The target is the NIF system FeS cluster assembly NifU N-terminal domain-containing protein from Legionella.

Target sequence: MIYNELVERCFFKPCHAGILDCSEPYTVHARAGYPGRSGHFDLYLQSDSGLIKKARFKAFGNPYLIAGLELLCEQVENSSLDGHPHFEHRELARRLDLPKNQQQLVFLIETGYLSAINHMKEKLGV

Starting minibinder sequence: MSKEEEAIVKFIRKAARHNFDGVVAAVESIVQQRDLSPSEKVELSKLIAKALKEVKAEKKKKQ

Modelled complex:
């Protein structure tokens, strides 16, 4: 087994894969990464009444990247915007069982996450 | 075929039965991030392509 069961589950059936329509109210988009390196992705967030109601991603990269984004979306969906930013690098790396040469993926994911949260707070004036 | 290549091909077959399109989108990244020589990466890519064709044919037969 080259990937752990958590990574396999997230890669086989990513429940948060997709995009959101940024013309809708309180819907934002962030992009991180470069083609041909560690991968790249788009992250979408939509808030309502101070909650992140929807989180979606579209990623081009290895199963670790897709699984990390699925777990991020799972964690941020239905959470209070006031609790962000909050990103636990070591816990995500541990859950994915990242090898040493893949450790930068958690920082790439954080980059997109922080950008999306910042865009949302700007749109809401907070 | 190396043990690493065998493990990757086995994973690809399993994943493609659940999320064929997702695997197709990820193949290049999976191969490129392996600690393999250029010639080994070419061979792995060919083995993966063969595995995907076989999975696709299996899914067609079961429909």
């Amino acid at each position: 087994m080259i990937y752990n069961e958590l990574v396999e589950r997230c890669f086989f059936k990513p429940c948060h894969a997709g995009i959101l329509d940024c013309s809708e109210p309180y819907t934002v988009h962030a992009r991180a990464g470069y083609p041909g390196r560690s991968g790249h992705f788009d992250l979408y967030l939509q808030s309502d009444s101070g909650l992140i109601k929807k989180a979606r991603f579209k990623a081009f990269g290895n199963p670790y990247l897709i699984a990390g984004l699925e777990l991020l979306c799972e964690q941020v969906e239905n959470s209070s915007l006031d609790g962000h930013p909050h990103f636990e690098h070591r816990e995500l790396a541990r859950r994915l069982d990242l090898p040493k040469n893949q450790q930068q993926l958690v920082f790439l994911i954080e980059t997109g996450y922080l950008s999306a949260i910042n865009h949302m707070k700007e749109k809401l004036g907070v | 075929m190396s043990k690493e290549e065998e493990a990757i091909v086995k994973f690809i077959r399993k994943a493609a039965r659940h999320n064929f399109d997702g695997v197709v989108a990820a193949v290049e990244s999976i191969v490129q991030q392996r600690d393999l020589s250029p010639s080994e990466k070419v061979e792995l890519s060919k083995l993966i392509a063969k595995a995907l064709k076989e999975v696709k044919a299996e899914k067609k037969k079961k429909q």

Every structure and binding effect described here is a computed prediction, not a measurement.

Problem: Is the binder's H18Y/N19L variant predicted to bind more strongly or more weakly than the starting design?

Solution: More weakly. Binder H18, in helix 1, rests against target F12, while N19, in the following loop, hydrogen bonds to the backbone of target F11. Leucine's side chain cannot make that bond, but the variant has no reliable pose, and this trial cannot separate the two edits. The starting design remains the template, the best design so far on which each trial builds.

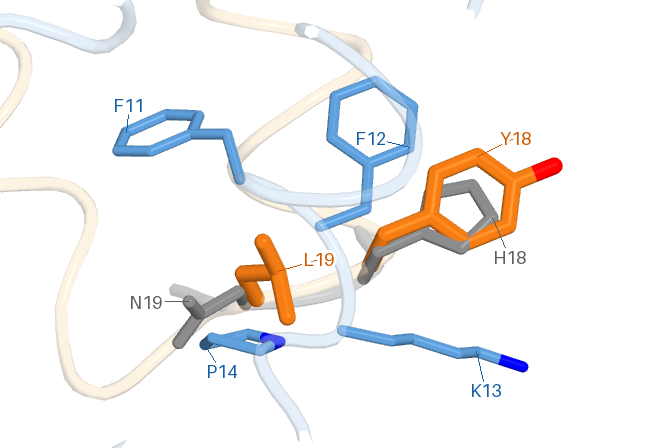
Binder edits H18Y/N19L laid onto the template's pose, with old side chains in gray, new ones in orange, and target F11, F12, K13 and P14 in blue. Only one of the repeated predictions is pictured each time, with dashes for its possible hydrogen bonds; only those that persist from model to model count as bonds in the text.

Problem: Is the binder expected to keep, gain or lose binding with N19W?

Solution: It is likely to lose binding. Tryptophan replaces a small amide with a bulky double ring, which may not fit where asparagine meets the backbone of target F11. The variant cannot be placed with confidence, so the template keeps N19.

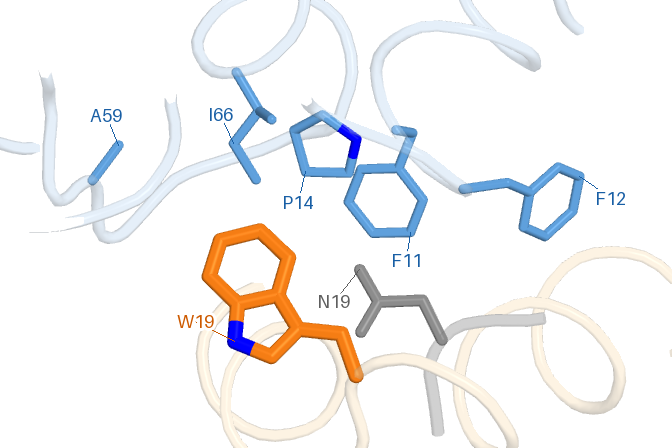
Binder edit N19W with target F11, F12, P14, A59 and I66.

Problem: Should we expect S29T to leave binding intact, or change it?

Solution: Change it, for the worse. Binder S29, in helix 2, lies against target G61. Threonine branches close to the backbone and suits helices less well, which could matter at such a close approach. No dependable pose emerges to confirm this, and S29 stays.

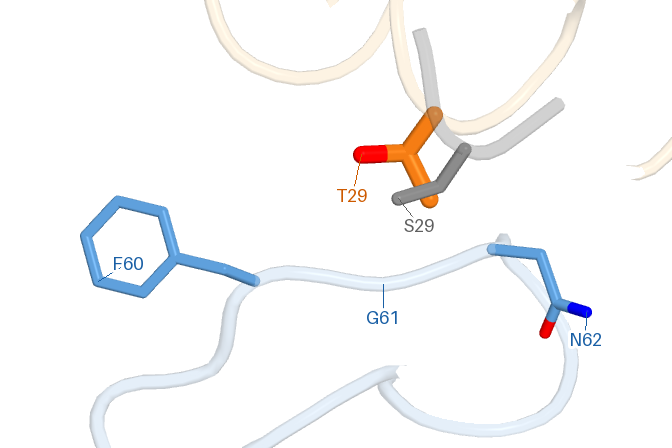
Binder edit S29T with target F60, G61 and N62.

Problem: Does A26K make a stronger or weaker predicted binder than the template?

Solution: Weaker. Binder A26, in helix 2, sets its methyl group against target F11. A long, charged lysine is plausibly hard to accommodate beside that aromatic residue, although the variant's placement is too uncertain to show a clash. The edit is dropped.

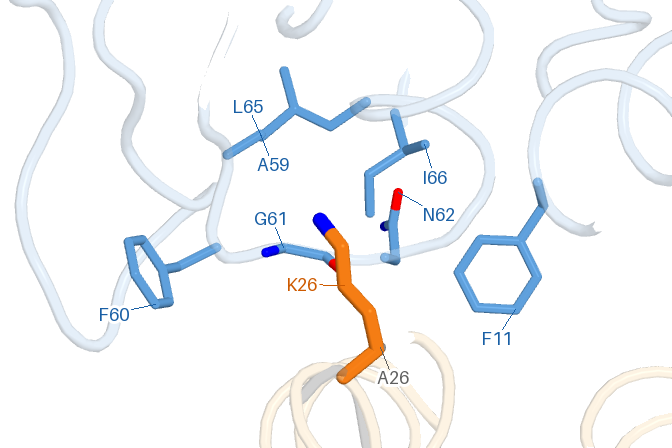
Binder edit A26K laid onto the template's pose, with target residues including F11, F60, G61 and I66.

Problem: What is expected of N19H: does it keep, gain or lose binding?

Solution: It likely loses binding. Histidine can form hydrogen bonds, yet it gives no trustworthy pose either. Together with the leucine and tryptophan variants, this suggests that the binder's loop needs asparagine's particular size and geometry to meet the backbone of target F11. N19 stays.

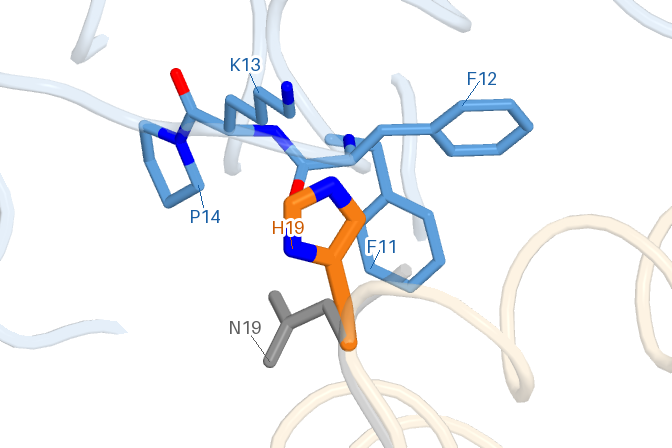
Binder edit N19H laid onto the template's pose, with target F11, F12, K13 and P14.

Problem: Does I8Y/H18D leave predicted binding intact, or change it?

Solution: It changes it for the worse. In the template's helix 1, I8 touches target I2 and H18 touches target F12. The edits enlarge one side chain and put a negative charge on the other, beside a nonpolar partner. Either could be responsible, and the variant has no clear pose. Neither is kept.

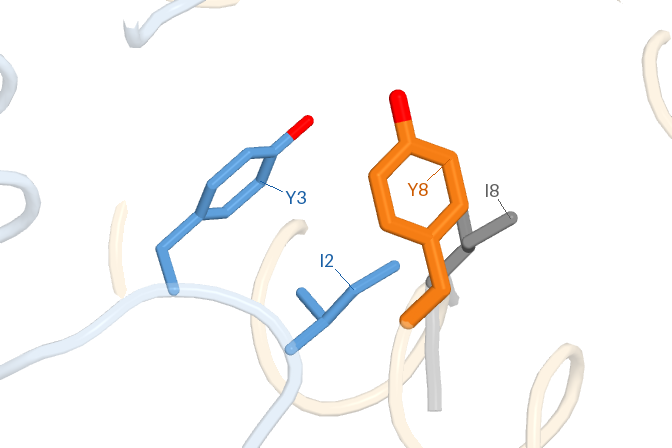
Binder edit I8Y laid onto the template's pose, with target I2 and Y3.

Problem: Is the K14R variant modelled as a stronger or weaker binder than the template?

Solution: Stronger. Binder K14, in helix 1, forms a salt bridge with target E8 and leans on target F12. Arginine does the same, so the contacts alone do not explain the gain. Its flat guanidinium group may pair better with a carboxylate while lying against an aromatic ring. K14R joins the template.

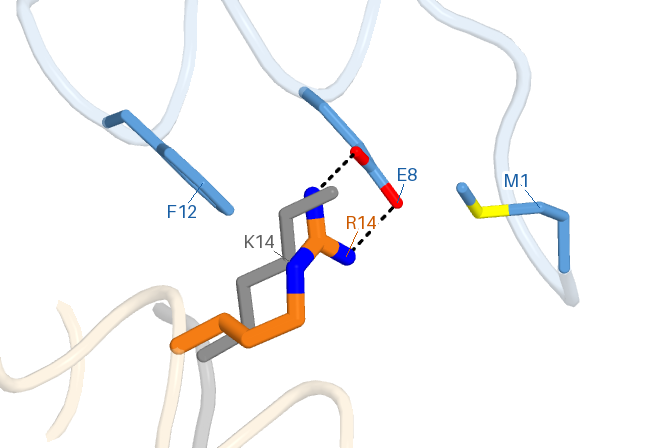
Binder edit K14R with target M1, E8 and F12.

Problem: Is the A25N variant expected to keep, gain or lose binding?

Solution: It is likely to keep it. Binder A25, in helix 2, has no consistent contact with the target, whereas asparagine reaches target F60. The added contact brings no clear advantage, so the template retains A25.

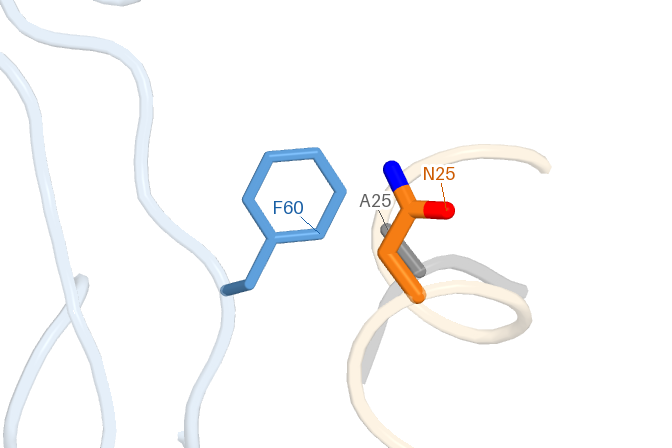
Binder edit A25N with target F60.

Problem: Should we expect Q33D to preserve binding, or change it?

Solution: Change it, greatly for the better. In the current template, Q33 of helix 2 hydrogen bonds to target Y3. Aspartate bonds instead to target N62 and Q102, and farther away binder H18 gains a contact with target K13. A short carboxylate is a good hydrogen bond acceptor, which plausibly suits those two amide-bearing residues. Q33D is carried forward alongside K14R.

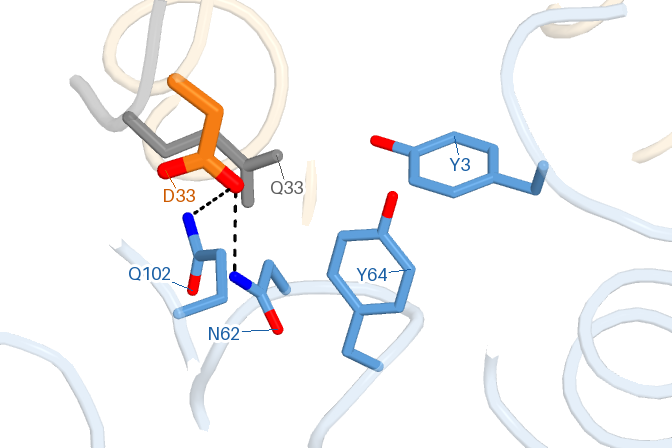
Binder edit Q33D with target Y3, N62, Y64 and Q102.

Problem: Is H18A predicted to bind more strongly or more weakly than the template?

Solution: More weakly. Binder H18 touches both target F12 and K13, while alanine reaches only F12. The smaller contact surface seems to matter in this template, which keeps its histidine.

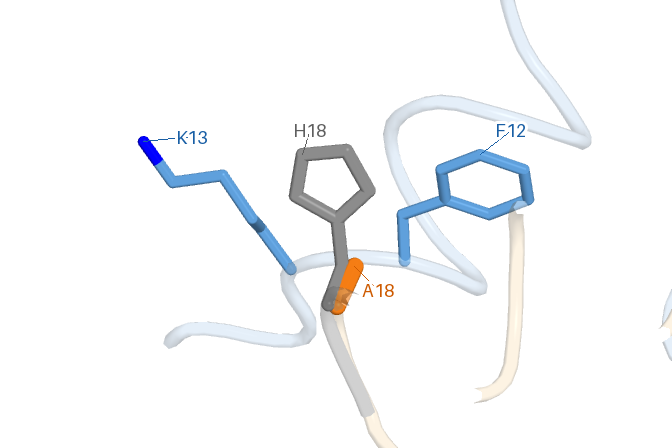
Binder edit H18A with target F12 and K13.

Problem: With R14L/S29I, is the binder expected to keep, gain or lose binding?

Solution: It is likely to lose a great deal. Leucine at binder position 14 still meets target F12 but gives up the salt bridge with target E8. Isoleucine at binder position 29 touches target G61 and N62, as serine does, but is branched like the threonine tried earlier. The lost charge pair and the added bulk are both plausible causes. Neither edit is kept.

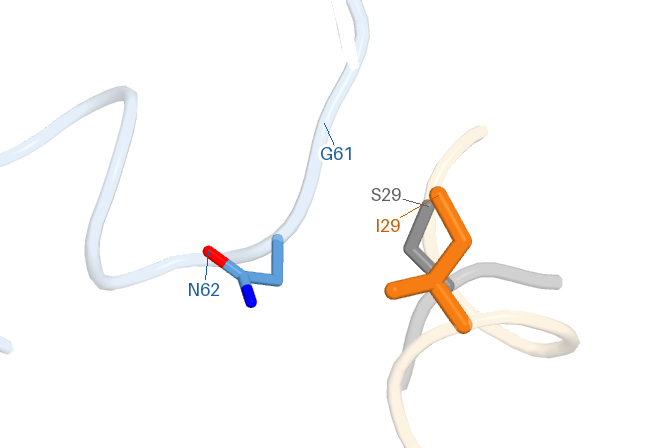
Binder edit S29I with target G61 and N62.

Problem: Does A25N/A26S leave modelled binding intact, or change it?

Solution: It changes it for the better. Binder N25 again reaches target F60. Binder S26 preserves alanine's contact with target F11 and adds a hydrogen bond to the backbone of target G61. Unlike lysine, serine offers a polar group with little extra bulk. Since A25N alone is neutral in an earlier template, the gain probably comes from serine or from the pairing. Both edits enter the template.

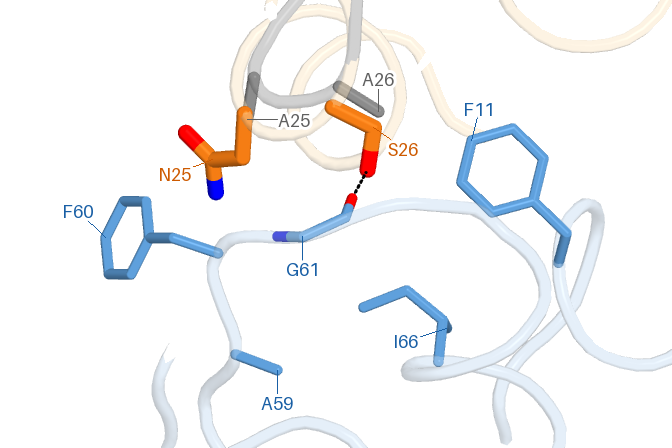
Binder edits A25N/A26S with target F11, A59, F60, G61 and I66.

Problem: Is the H18Y variant a stronger or weaker predicted binder than the template?

Solution: Neither, it is about on par. Tyrosine lies against target F12 and K13 just as histidine does, so one ring appears to stand in for the other. This points toward N19L as the trouble in the first trial, though the template has changed since then. H18 stays.

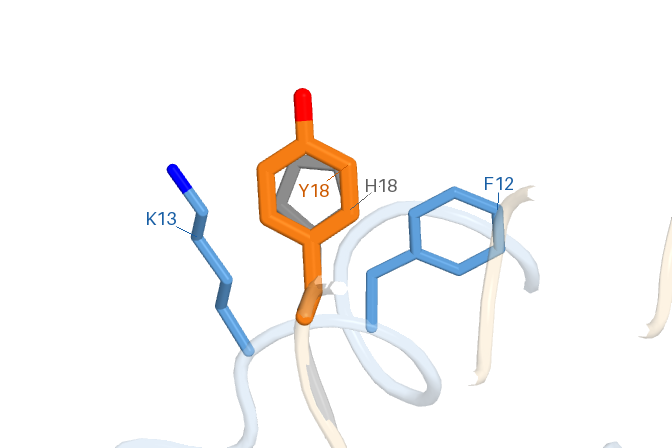
Binder edit H18Y with target F12 and K13.

Problem: Is A15L expected to keep, gain or lose binding to the target?

Solution: It is likely to lose binding, by a wide margin. Binder A15, in helix 1, nestles against target F11 and F12. Leucine is also nonpolar but much larger, and probably lacks room beside the two rings. No credible pose is available to check that inference. The template keeps A15.

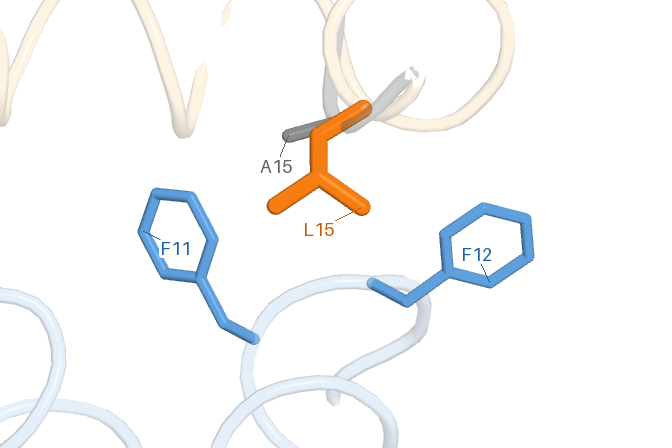
Binder edit A15L with target F11 and F12.

Problem: Now that the template carries N25 and S26, should we expect H18A to leave binding intact, or change it?

Solution: Leave it roughly intact. Alanine again keeps the contact with target F12 and loses the one with target K13, so local contacts do not explain why the outcome differs. Perhaps the added contacts on helix 2 make the binder less dependent on this position. With no gain, H18 stays.

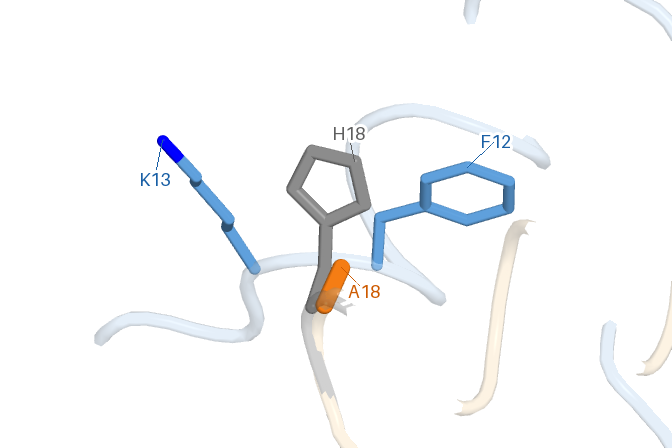
Binder edit H18A with target F12 and K13.

Problem: Is N25K predicted to make the binder stronger or weaker?

Solution: Far weaker. Lysine still touches target F60, but the binder shifts: its H18 loses contact with target K13, and its R34 loses a hydrogen bond to target Y3. Alanine and asparagine are both tolerated here, so lysine's length or charge may be what displaces the binder. N25 stays.

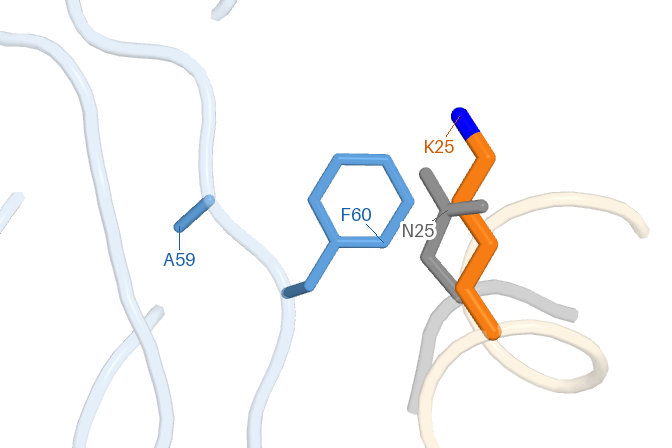
Binder edit N25K with target A59 and F60.

The best design overall carries K14R/A25N/A26S/Q33D. It is predicted to bind far better than the starting design, with a confidently modelled interface.

Final sequence: MSKEEEAIVKFIRRAARHNFDGVVNSVESIVQDRDLSPSEKVELSKLIAKALKEVKAEKKKKQ

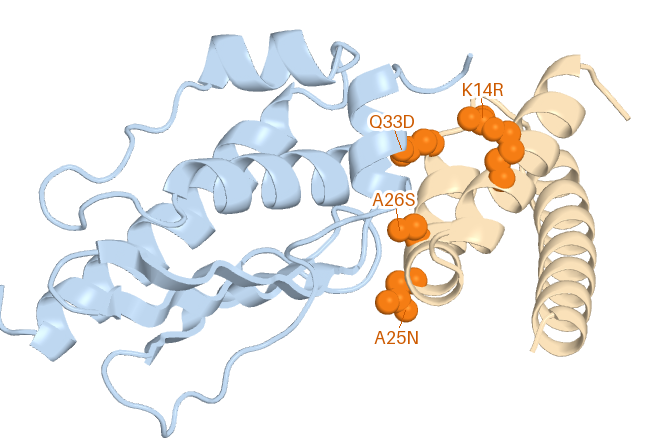
The final complex, with the target in pale blue, the binder in pale orange and the K14R/A25N/A26S/Q33D side chains as orange spheres.

The predictions favor a binder that fits closely around target F11 and F12. Binder F11 and A15 touch both, and binder V23 adds to the cover on target F11. Around this core, binder A7 and I8 meet target I2, and binder I30 meets target P63. Of these nonpolar positions, only 15 is tested alone, and it favors alanine over the larger leucine.

The favored polar side chains are specific. The binder does best with arginine at 14 for target E8, asparagine at 19 for the backbone of target F11, and above all aspartate at 33 for target N62 and Q102. Asparagine at 25 and serine at 26 are favored as a pair, meeting target F60 and the backbone of target G61. With those in place, binder position 18 accepts histidine, tyrosine or alanine.

On the binder, the predictions argue against added bulk at 15, leucine or rings at 19, lysine at 25 or 26, and threonine at 29. Removing the charge at 14 together with placing isoleucine at 29 is also costly. Where the binder approaches the target's backbone, short side chains with well-placed polar groups fare best.